The target is the ribosomal silencing factor RsfS from Bacillota: MSSKSIEMAHKIANWIEEKKGQNIQILDISELSTLADYFVLASGSSNTQVQSIADFIEEKSAEYKFSLLRKEGYQTGQWILLDYSEVIVHIFQQEEREFYKLEHLWQDAKNIEYPQV

The starting binder is this nanobody: EVQVVESGGGLVQPGGSLRLSCAASGFTFSDDSTNIGWYRQAPGNQHERVAIIYDGGKTAYPDSVKGRFTISRDNAKNTGYLQMNSLKSEDTAVYYCAALVWDGFIGLYWGQGTQVTVSS

Structure prediction before any mutation:
């Protein structure tokens, strides 16, 4: 677990906020899973906004040379996953029930506080 | 397609034991891509997670079942298990299995539930 991973998670959360993403959370899963150190969760009000948030994250992450390993769910905009290895981003359309289920599955994770407006 | 199906519920007396199974089809369990959780819901109550085994093998239980319930999985049989011992009337609920999969496709799958009734 490096300070780079948490810095990446915070940057991604801020970019989501810039695009008016909602319900933004950073979960520390490093003690629970071998898949990643952090989840960044967020929701958008529509499939199109979810896609727009993901596009913005990709654009900004490329500027910081974060390597995107995998992108899933973009076509529908219901649940988009962006895999940056140590950080995994989940962006849900706000009516998507999988957001609530995913959060419950990982309820042992530490919630990382970050400023919200 | 991809699904999980619970089995092993039934009627049991207080102090008894049951073993629930969570059989997967359409995907294969693995230690580094599959998380399995067990949840329960009694009438009028919210879902409560009673066990999870994470993809790294760590497990967690709430205090209400800790020491009595044990989650495990058998990847060769593509099946997760919940061993429930020293059952109490308060354990009466529908039990659901949930699996989160990261194998070429990401998905969260819930079963239909199996009834567990603890009554004398």
């Amino acid at each position: 677990m490096s300070s780079k991973s948490i810095e990446m998670a915070h940057k991604i959360a801020n970019w989501i906020e810039e695009k008016k993403g909602q319900n933004i959370q950073i979960l520390d899963i490093s003690e629970l899973s071998t898949l990643a150190d952090y989840f960044v969760l967020a929701s958008g009000s529509s499939n199109t906004q979810v896609q727009s948030i993901a596009d913005f994250i990709e654009e900004k992450s490329a500027e910081y040379k974060f390597s995107l390993l995998r992108k899933e769910g973009y076509q529908t905009g219901q649940w988009i996953l962006l895999d940056y290895s140590e950080v995994i981003v989940h962006i849900f359309q706000q009516e998507e029930r999988e957001f609530y289920k995913l959060e419950h599955l990982w309820q042992d994770a530490k919630n990382i506080e970050y400023p919200q407006v | 397609e991809v699904q999980v199906v619970e089995s092993g519920g039934g009627l049991v007396q207080p102090g008894g034991s049951l073993r629930l199974s969570c059989a997967a089809s359409g995907f294969t369990f693995s230690d580094d891509s599959t998380n399995i959780g067990w949840y329960r819901q009694a009438p009028g109550n919210q879902h409560e997670r009673v066990a999870i085994i994470y993809d790294g093998g760590k497990t967690a239980y709430p205090d209400s079942v800790k020491g009595r319930f044990t989650i495990s999985r058998d990847n060769a049989k593509n099946t997760g298990y919940l061993q429930m011992n020293s059952l109490k009337s308060e354990d009466t609920a529908v039990y659901y299995c949930a699996a989160l999969v990261w194998d070429g496709f990401i998905g969260l799958y819930w079963g239909q539930g199996t009834q567990v009734t603890v009554s004398s």

The site on RsfS includes a sheet face (Phe39, Arg70, Glu72, Trp79, Leu81, Asp83, Ile88, His90), a helical stretch from Tyr100 to Trp106, and loops at Glu31 to Leu35 and Gln107 to Asp108. Numbering runs sequentially along each chain, without an antibody scheme. All structures and outcomes here are computed, and none is measured in a lab.

Each design is built on the best one so far, called the template, and compared with it. The first template is the starting nanobody, which cannot be placed on RsfS with confidence.

Tyr54Asn changes CDR2, where the tyrosine has no assignable contacts yet. Predicted binding is weaker, so Tyr54 stays. Neither version docks reliably, and contacts cannot explain the difference.

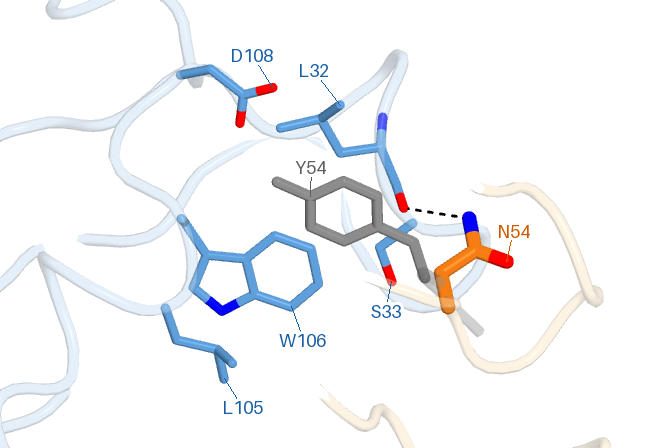
Tyr54Asn is shown near target Leu32, Trp106 and Asp108, with the old side chain gray, the new one orange and target residues blue. The close-ups each come from a single predicted structure, whose polar contacts are dashed; the text follows the consensus of the predictions, so the two can differ.

Ile106Phe changes CDR3, again with no known contacts for the old residue. Predicted binding is stronger, and this becomes the template. The nanobody now has a defined pose, with Phe106 lying against target Trp79, Leu81 and His90 and its backbone hydrogen bonding to target Glu72. A broad, flat ring probably covers this partly aromatic patch better than isoleucine can.

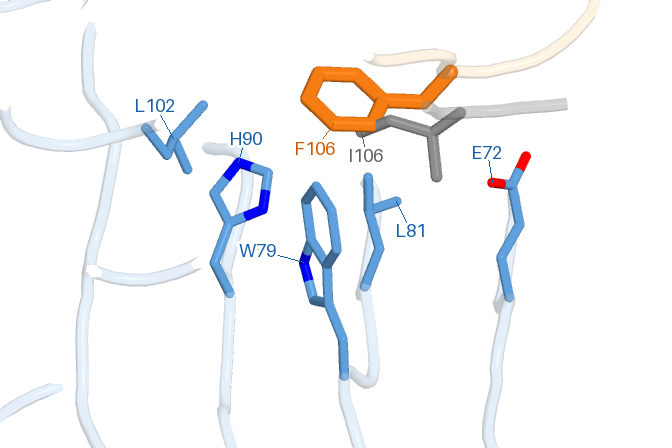
Ile106Phe is shown with target Glu72, Trp79, Leu81 and His90.

Trp102Phe shrinks a CDR3 ring that rests on target Leu35, Phe39 and Ile88. Predicted binding is about the same, and the template keeps Trp102. The phenylalanine still meets target Leu35 and Phe39 but misses Ile88, while binder Lys58 picks up target Leu32. The smaller ring seems sufficient for this nonpolar surface.

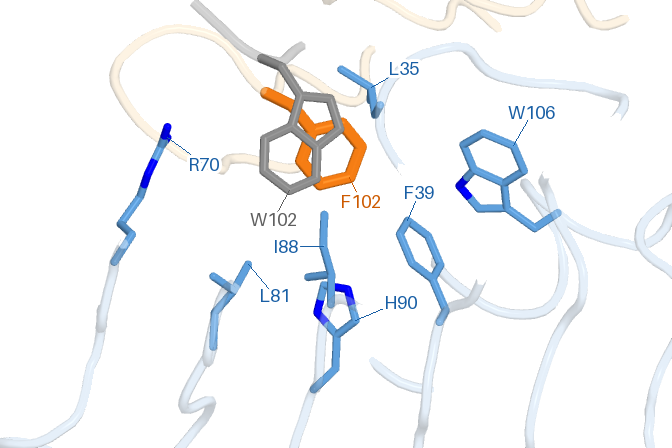
Trp102Phe is shown with target Leu35, Phe39 and Ile88.

Lys58Asn+Phe106Val replaces a CDR2 lysine that hydrogen bonds to the backbone of target Glu31, along with the ring on target Trp79, Leu81 and His90. The pair makes predicted binding much weaker and is dropped. No reliable pose remains. Valine resembles the earlier isoleucine, so the lost ring is a plausible cause, but the lysine change may contribute too.

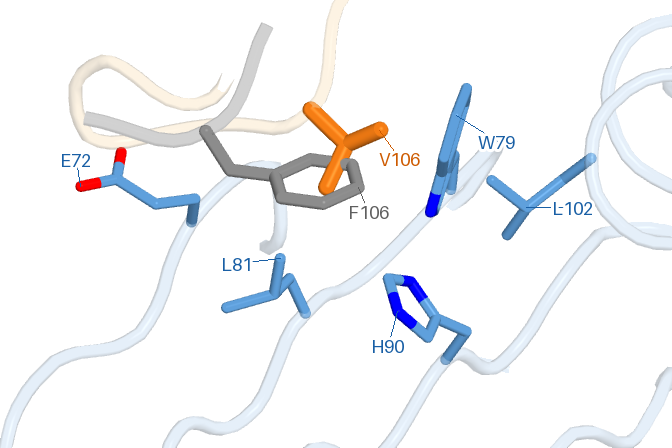
Phe106Val is shown with target Trp79, Leu81 and His90.

Ser33Tyr enlarges a CDR1 residue that only grazes target Leu35. Predicted binding hardly moves, so the serine stays. Tyrosine makes the same marginal contact, which suggests that its extra bulk goes unused.

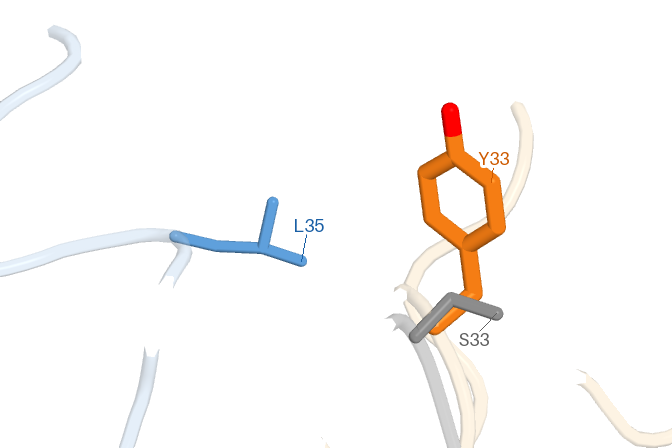
Ser33Tyr is shown beside target Leu35.

Tyr54His+Asp55His alters neighbours in CDR2. In the template, Tyr54 sits against target Leu32, Trp106 and Asp108 and hydrogen bonds to that aspartate, while Asp55 hydrogen bonds to target Ser33 and the backbone of target Thr34. Predicted binding is much weaker, and both changes are discarded. The nanobody no longer docks with confidence. Histidine probably matches neither tyrosine's reach nor the carboxylate's ability to accept hydrogen bonds, though the effects cannot be separated.

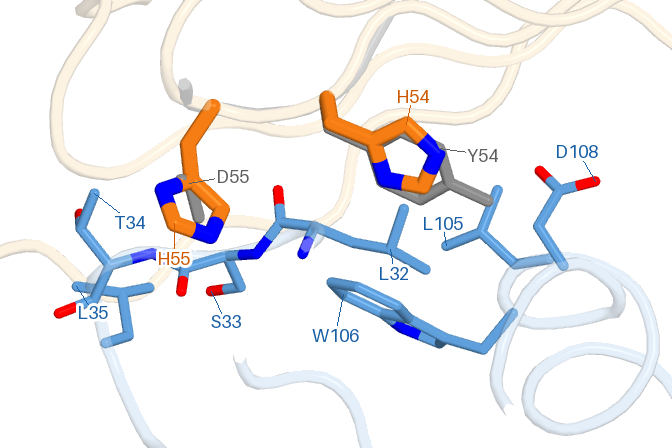
Tyr54His+Asp55His is laid onto the earlier design's pose, near target Leu32, Ser33, Thr34, Trp106 and Asp108.

Asn35Thr changes a CDR1 residue in contact with target Trp106. This gives stronger predicted binding and is carried forward. Thr35 leans on target Leu105 instead, and binder Leu108 gains contact with target Leu102. Threonine's methyl group likely suits this hydrophobic helix face better than a polar amide does.

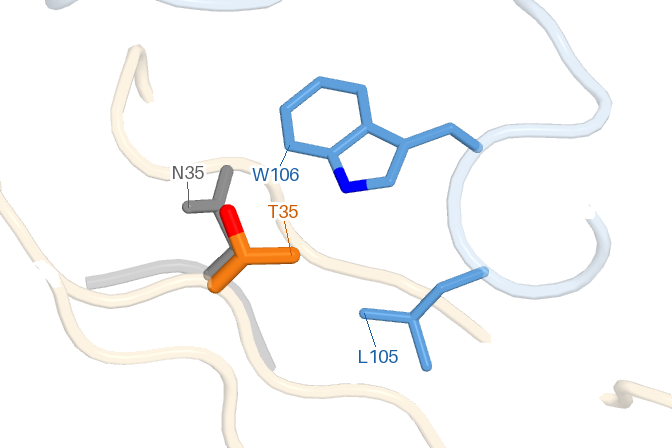
Asn35Thr is shown with target Leu105 and Trp106.

Asp55Glu+Trp102Gly lengthens the aspartate that bonds to target Ser33 and Thr34 and removes the ring covering target Leu35, Phe39 and Ile88. Predicted binding comes out much weaker, and the template stands. The pose becomes uncertain. An extra methylene could misplace the carboxylate, and glycine could both uncover nonpolar surface and loosen CDR3. Either might be responsible.

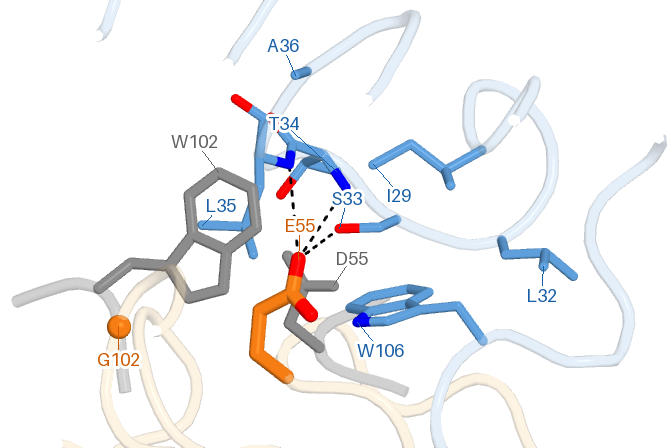
Asp55Glu+Trp102Gly is shown with target Ser33, Thr34 and Leu35.

Tyr54Pro replaces the ring that contacts target Leu32, Trp106 and Asp108. The result is much weaker predicted binding, so the change is rejected. There is no trustworthy complex to inspect, but proline lacks the aromatic surface and hydroxyl, and it may also distort the CDR2 backbone.

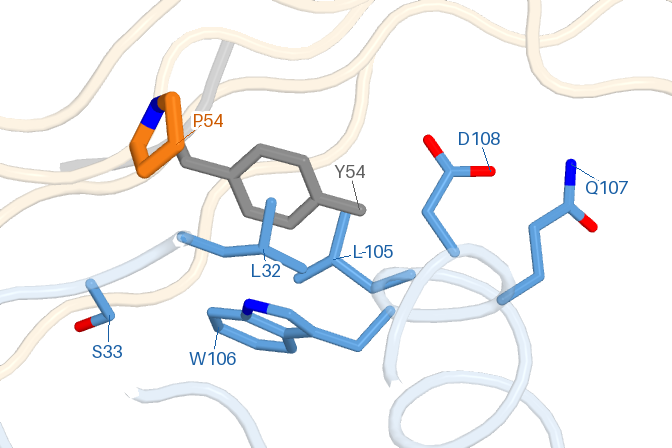
Tyr54Pro is shown with target Leu32, Trp106 and Asp108.

Tyr54Leu puts an aliphatic side chain where tyrosine meets those same target residues. Again predicted binding is much weaker, and Tyr54 stays. The design has no settled pose. Leucine imposes none of proline's backbone restrictions, so the likely lesson is that hydrophobicity alone is not enough here.

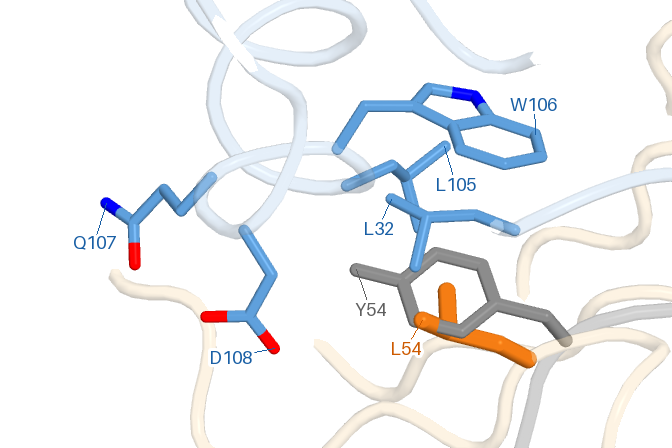
Tyr54Leu is shown with target Leu32, Trp106 and Asp108.

Ile52Glu+Gly56His changes a CDR2 isoleucine resting on target Leu105 and a glycine that brushes target Leu32 and Thr34. Predicted binding is weaker, and neither change is kept. Glu52 still reaches target Leu105, and His56 touches and hydrogen bonds to target Thr34. However, binder Arg49 loses its hydrogen bond to the backbone of target Leu105, and binder Tyr54 loses its hold on target Asp108. A charge against leucine or added bulk at position 56 may shift the interface, costing more than the new bond returns.

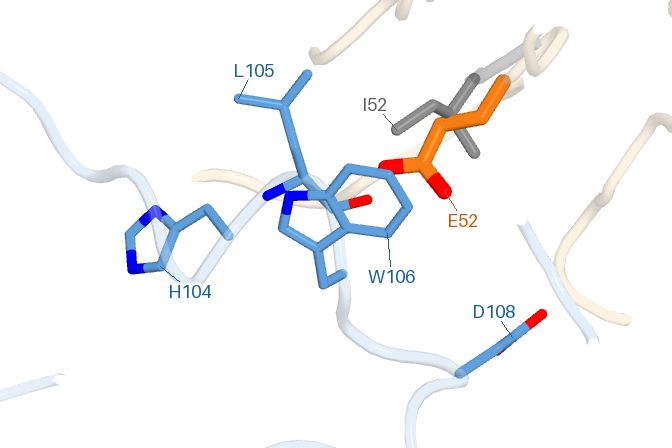
Ile52Glu is shown with target His104, Leu105, Trp106 and Asp108.

Ile52Trp changes only the isoleucine on target Leu105. Predicted binding becomes much weaker, so Ile52 is retained. The nanobody cannot be placed reliably, possibly because the indole is too large for the space beside the target helix.

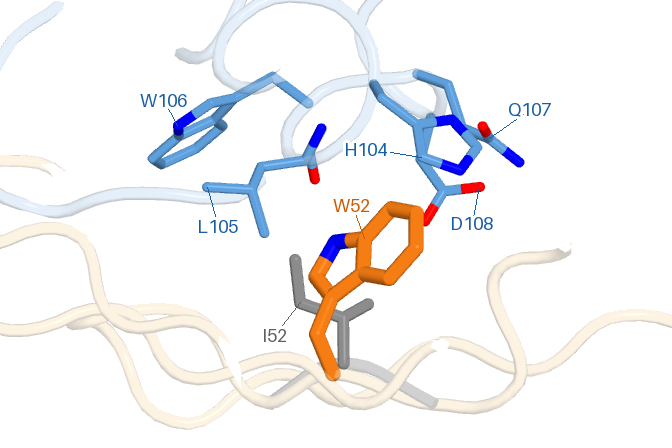
Ile52Trp is shown with target His104, Leu105 and Trp106.

Tyr54Met substitutes a flexible chain for the ring against target Leu32, Trp106 and Asp108. This leaves predicted binding much weaker and the template unchanged. No convincing pose emerges. Methionine is long and adaptable, but it apparently cannot stand in for a flat ring that also donates a hydrogen bond to target Asp108.

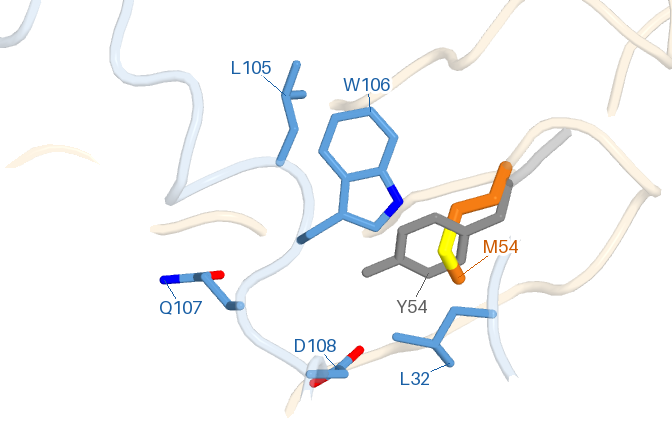
Tyr54Met is shown with target Leu32, Trp106 and Asp108.

Tyr54Leu+Asp55Gly removes that same ring together with the carboxylate that engages target Ser33 and Thr34. Predicted binding is much weaker, and the pair is set aside. Docking is again uncertain. Since Tyr54Leu does this by itself, the design says little about Asp55Gly.

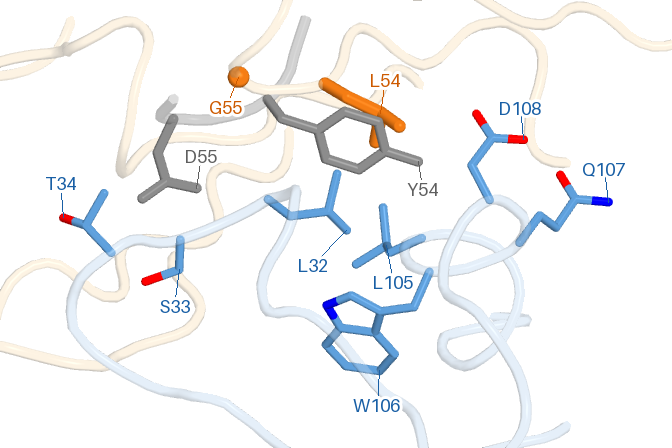
Tyr54Leu+Asp55Gly is shown with target Leu32, Ser33, Thr34, Trp106 and Asp108.

Tyr replaces the indole on target Leu35, Phe39 and Ile88 in the next design, Trp102Tyr. Predicted binding is essentially unchanged, and Trp102 remains. The tyrosine contacts target Leu35, Arg70 and Leu81 and hydrogen bonds to target Asp83. This looks like an even trade, and it suggests that the position accepts various aromatic rings.

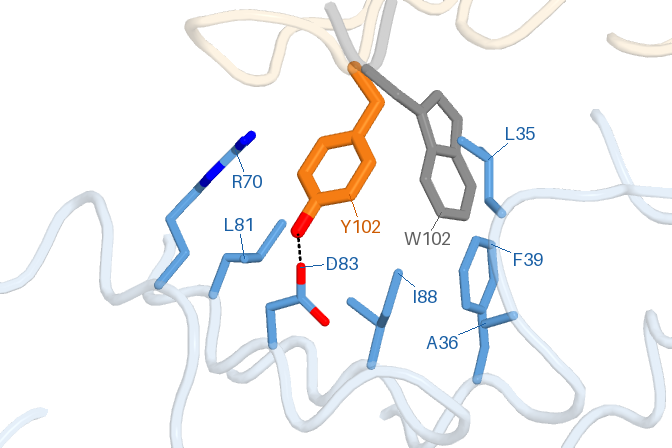
Trp102Tyr is shown with target Leu35, Arg70, Leu81 and Asp83.

Gly56Ser+Trp102Phe changes the glycine skimming target Leu32 and Thr34, plus the tryptophan on target Leu35, Phe39 and Ile88. Together they give stronger predicted binding, and both enter the template. Ser56 hydrogen bonds to the backbone of target Leu32, while Phe102 keeps contact with target Leu35. Trp102Phe was neutral on an earlier template, so the serine's bond is the likelier reason, although Gly56Ser is not tested alone.

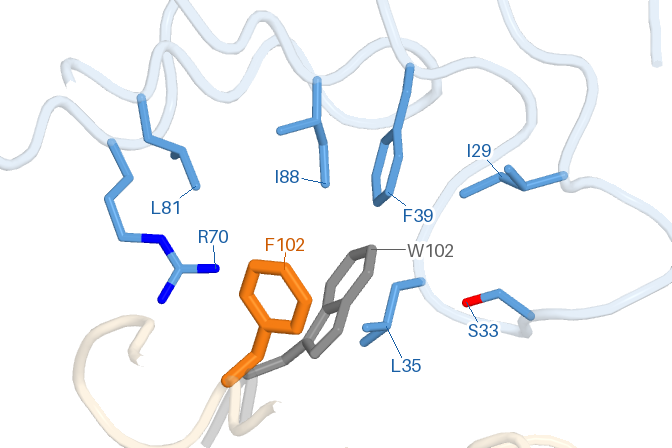
Trp102Phe is shown with target Leu35, Phe39, Arg70, Leu81 and Ile88.

Leu100Phe enlarges a CDR3 residue lying against target Leu102, Leu105 and Trp106. Predicted binding is stronger, making this the new template. Phe100 keeps those partners and also reaches target Phe39 and Trp79. Binder Leu108 now meets target Tyr100, and binder Trp110 hydrogen bonds to that residue's backbone, although binder Phe106 loses its backbone bond to target Glu72. The larger ring probably fills hydrophobic space between the target's helix and sheet.

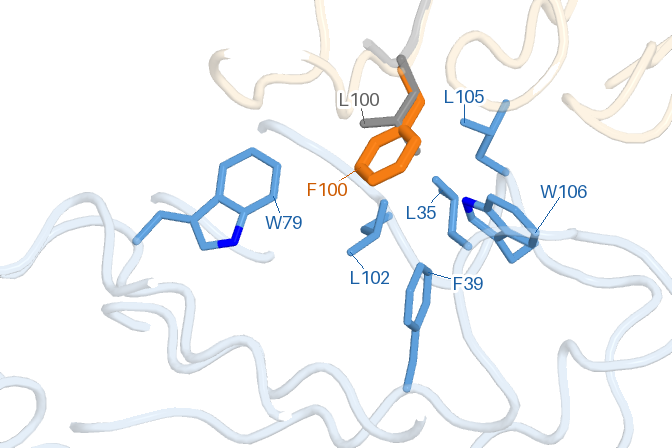
Leu100Phe is shown with target Phe39, Trp79, Leu102, Leu105 and Trp106.

Ser33Ile revisits the binder serine at the fringe of target Leu35. Predicted binding turns out weaker, so the change is dropped. Ile33 makes fuller contact with target Leu35, but binder Asp55 loses its own contact there. Binder Phe102 also parts from target Asp83, and binder Trp110 loses its bond to target Tyr100. Because the larger tyrosine was tolerated earlier, branching near the backbone is a likelier problem than size.

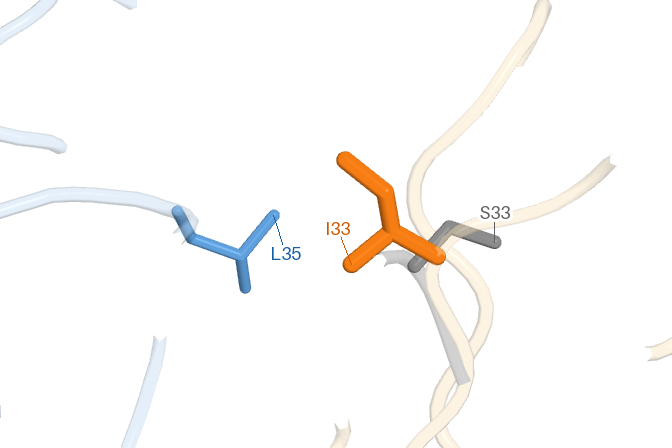
Ser33Ile is shown beside target Leu35.

Ser33Arg+Gly104Lys puts positive charges at that serine near target Leu35 and at a CDR3 glycine that just reaches target Arg70. Predicted binding is stronger, and both changes are kept. Arg33 lies along target Leu35, while Lys104 has no consistent partner. Binder Phe100 gains contact with target Leu35, and the backbones of binder Phe102 and Asp103 hydrogen bond to target Arg70. In exchange, binder Phe102 leaves target Asp83, binder Leu108 leaves target Leu102, and binder Trp110 loses its bond to target Tyr100. CDR3 may be settling differently against the sheet, but neither change can be credited alone.

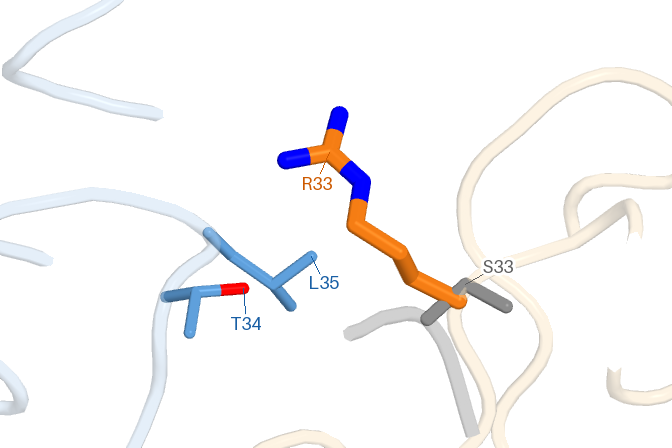
Ser33Arg is shown with target Thr34 and Leu35.

That design is the best overall, with a confident modelled interface and much stronger predicted binding than the start. It carries Ser33Arg+Asn35Thr+Gly56Ser+Leu100Phe+Trp102Phe+Gly104Lys+Ile106Phe.

Its sequence is: EVQVVESGGGLVQPGGSLRLSCAASGFTFSDDRTTIGWYRQAPGNQHERVAIIYDSGKTAYPDSVKGRFTISRDNAKNTGYLQMNSLKSEDTAVYYCAAFVFDKFFGLYWGQGTQVTVSS

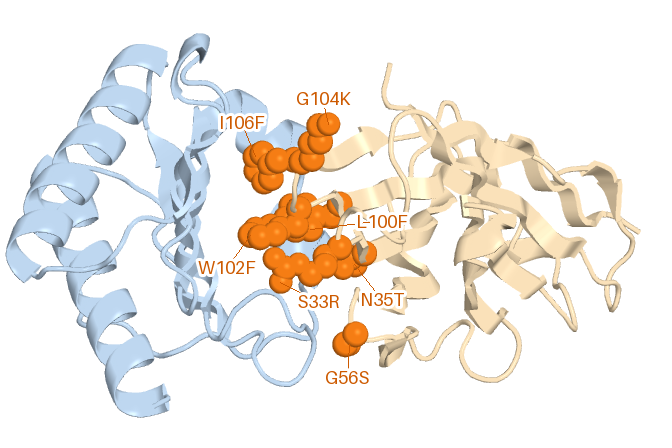
The final complex is shown with RsfS pale blue, the nanobody pale orange and the side chains that differ from the start as orange spheres.

For this target, the predictions favor an aromatic CDR3 spread over the sheet and adjoining helix. Binder Phe106 covers target Trp79, Leu81 and His90, and binder Phe100 bridges helix and sheet, each supported by a single change. Binder position 102, beside target Leu35, does about equally well with Phe, Tyr or Trp.

In CDR2 they favor a close fit: Ile52 against target Leu105, Tyr54 between target Leu32, Trp106 and Asp108, and short hydrogen-bonding residues, Asp55 and Ser56, along the target's Leu32 to Thr34 loop. Around these, binder Lys58 bonds to the backbone of target Glu31, and framework Arg49 forms a salt bridge with target Asp108, though neither is tested by itself. In CDR1, threonine is preferred to asparagine at 35, while Arg33 is supported only together with Lys104 in CDR3.

The predictions argue against replacing binder Tyr54 with Asn, Pro, Leu or Met, and against Trp at 52 or Ile at 33. Glu at 52, His at 56, Asn at 58, Gly at 102, Val at 106 and replacements of binder Asp55 also call for caution, although their weaker predicted binding is seen only in paired changes.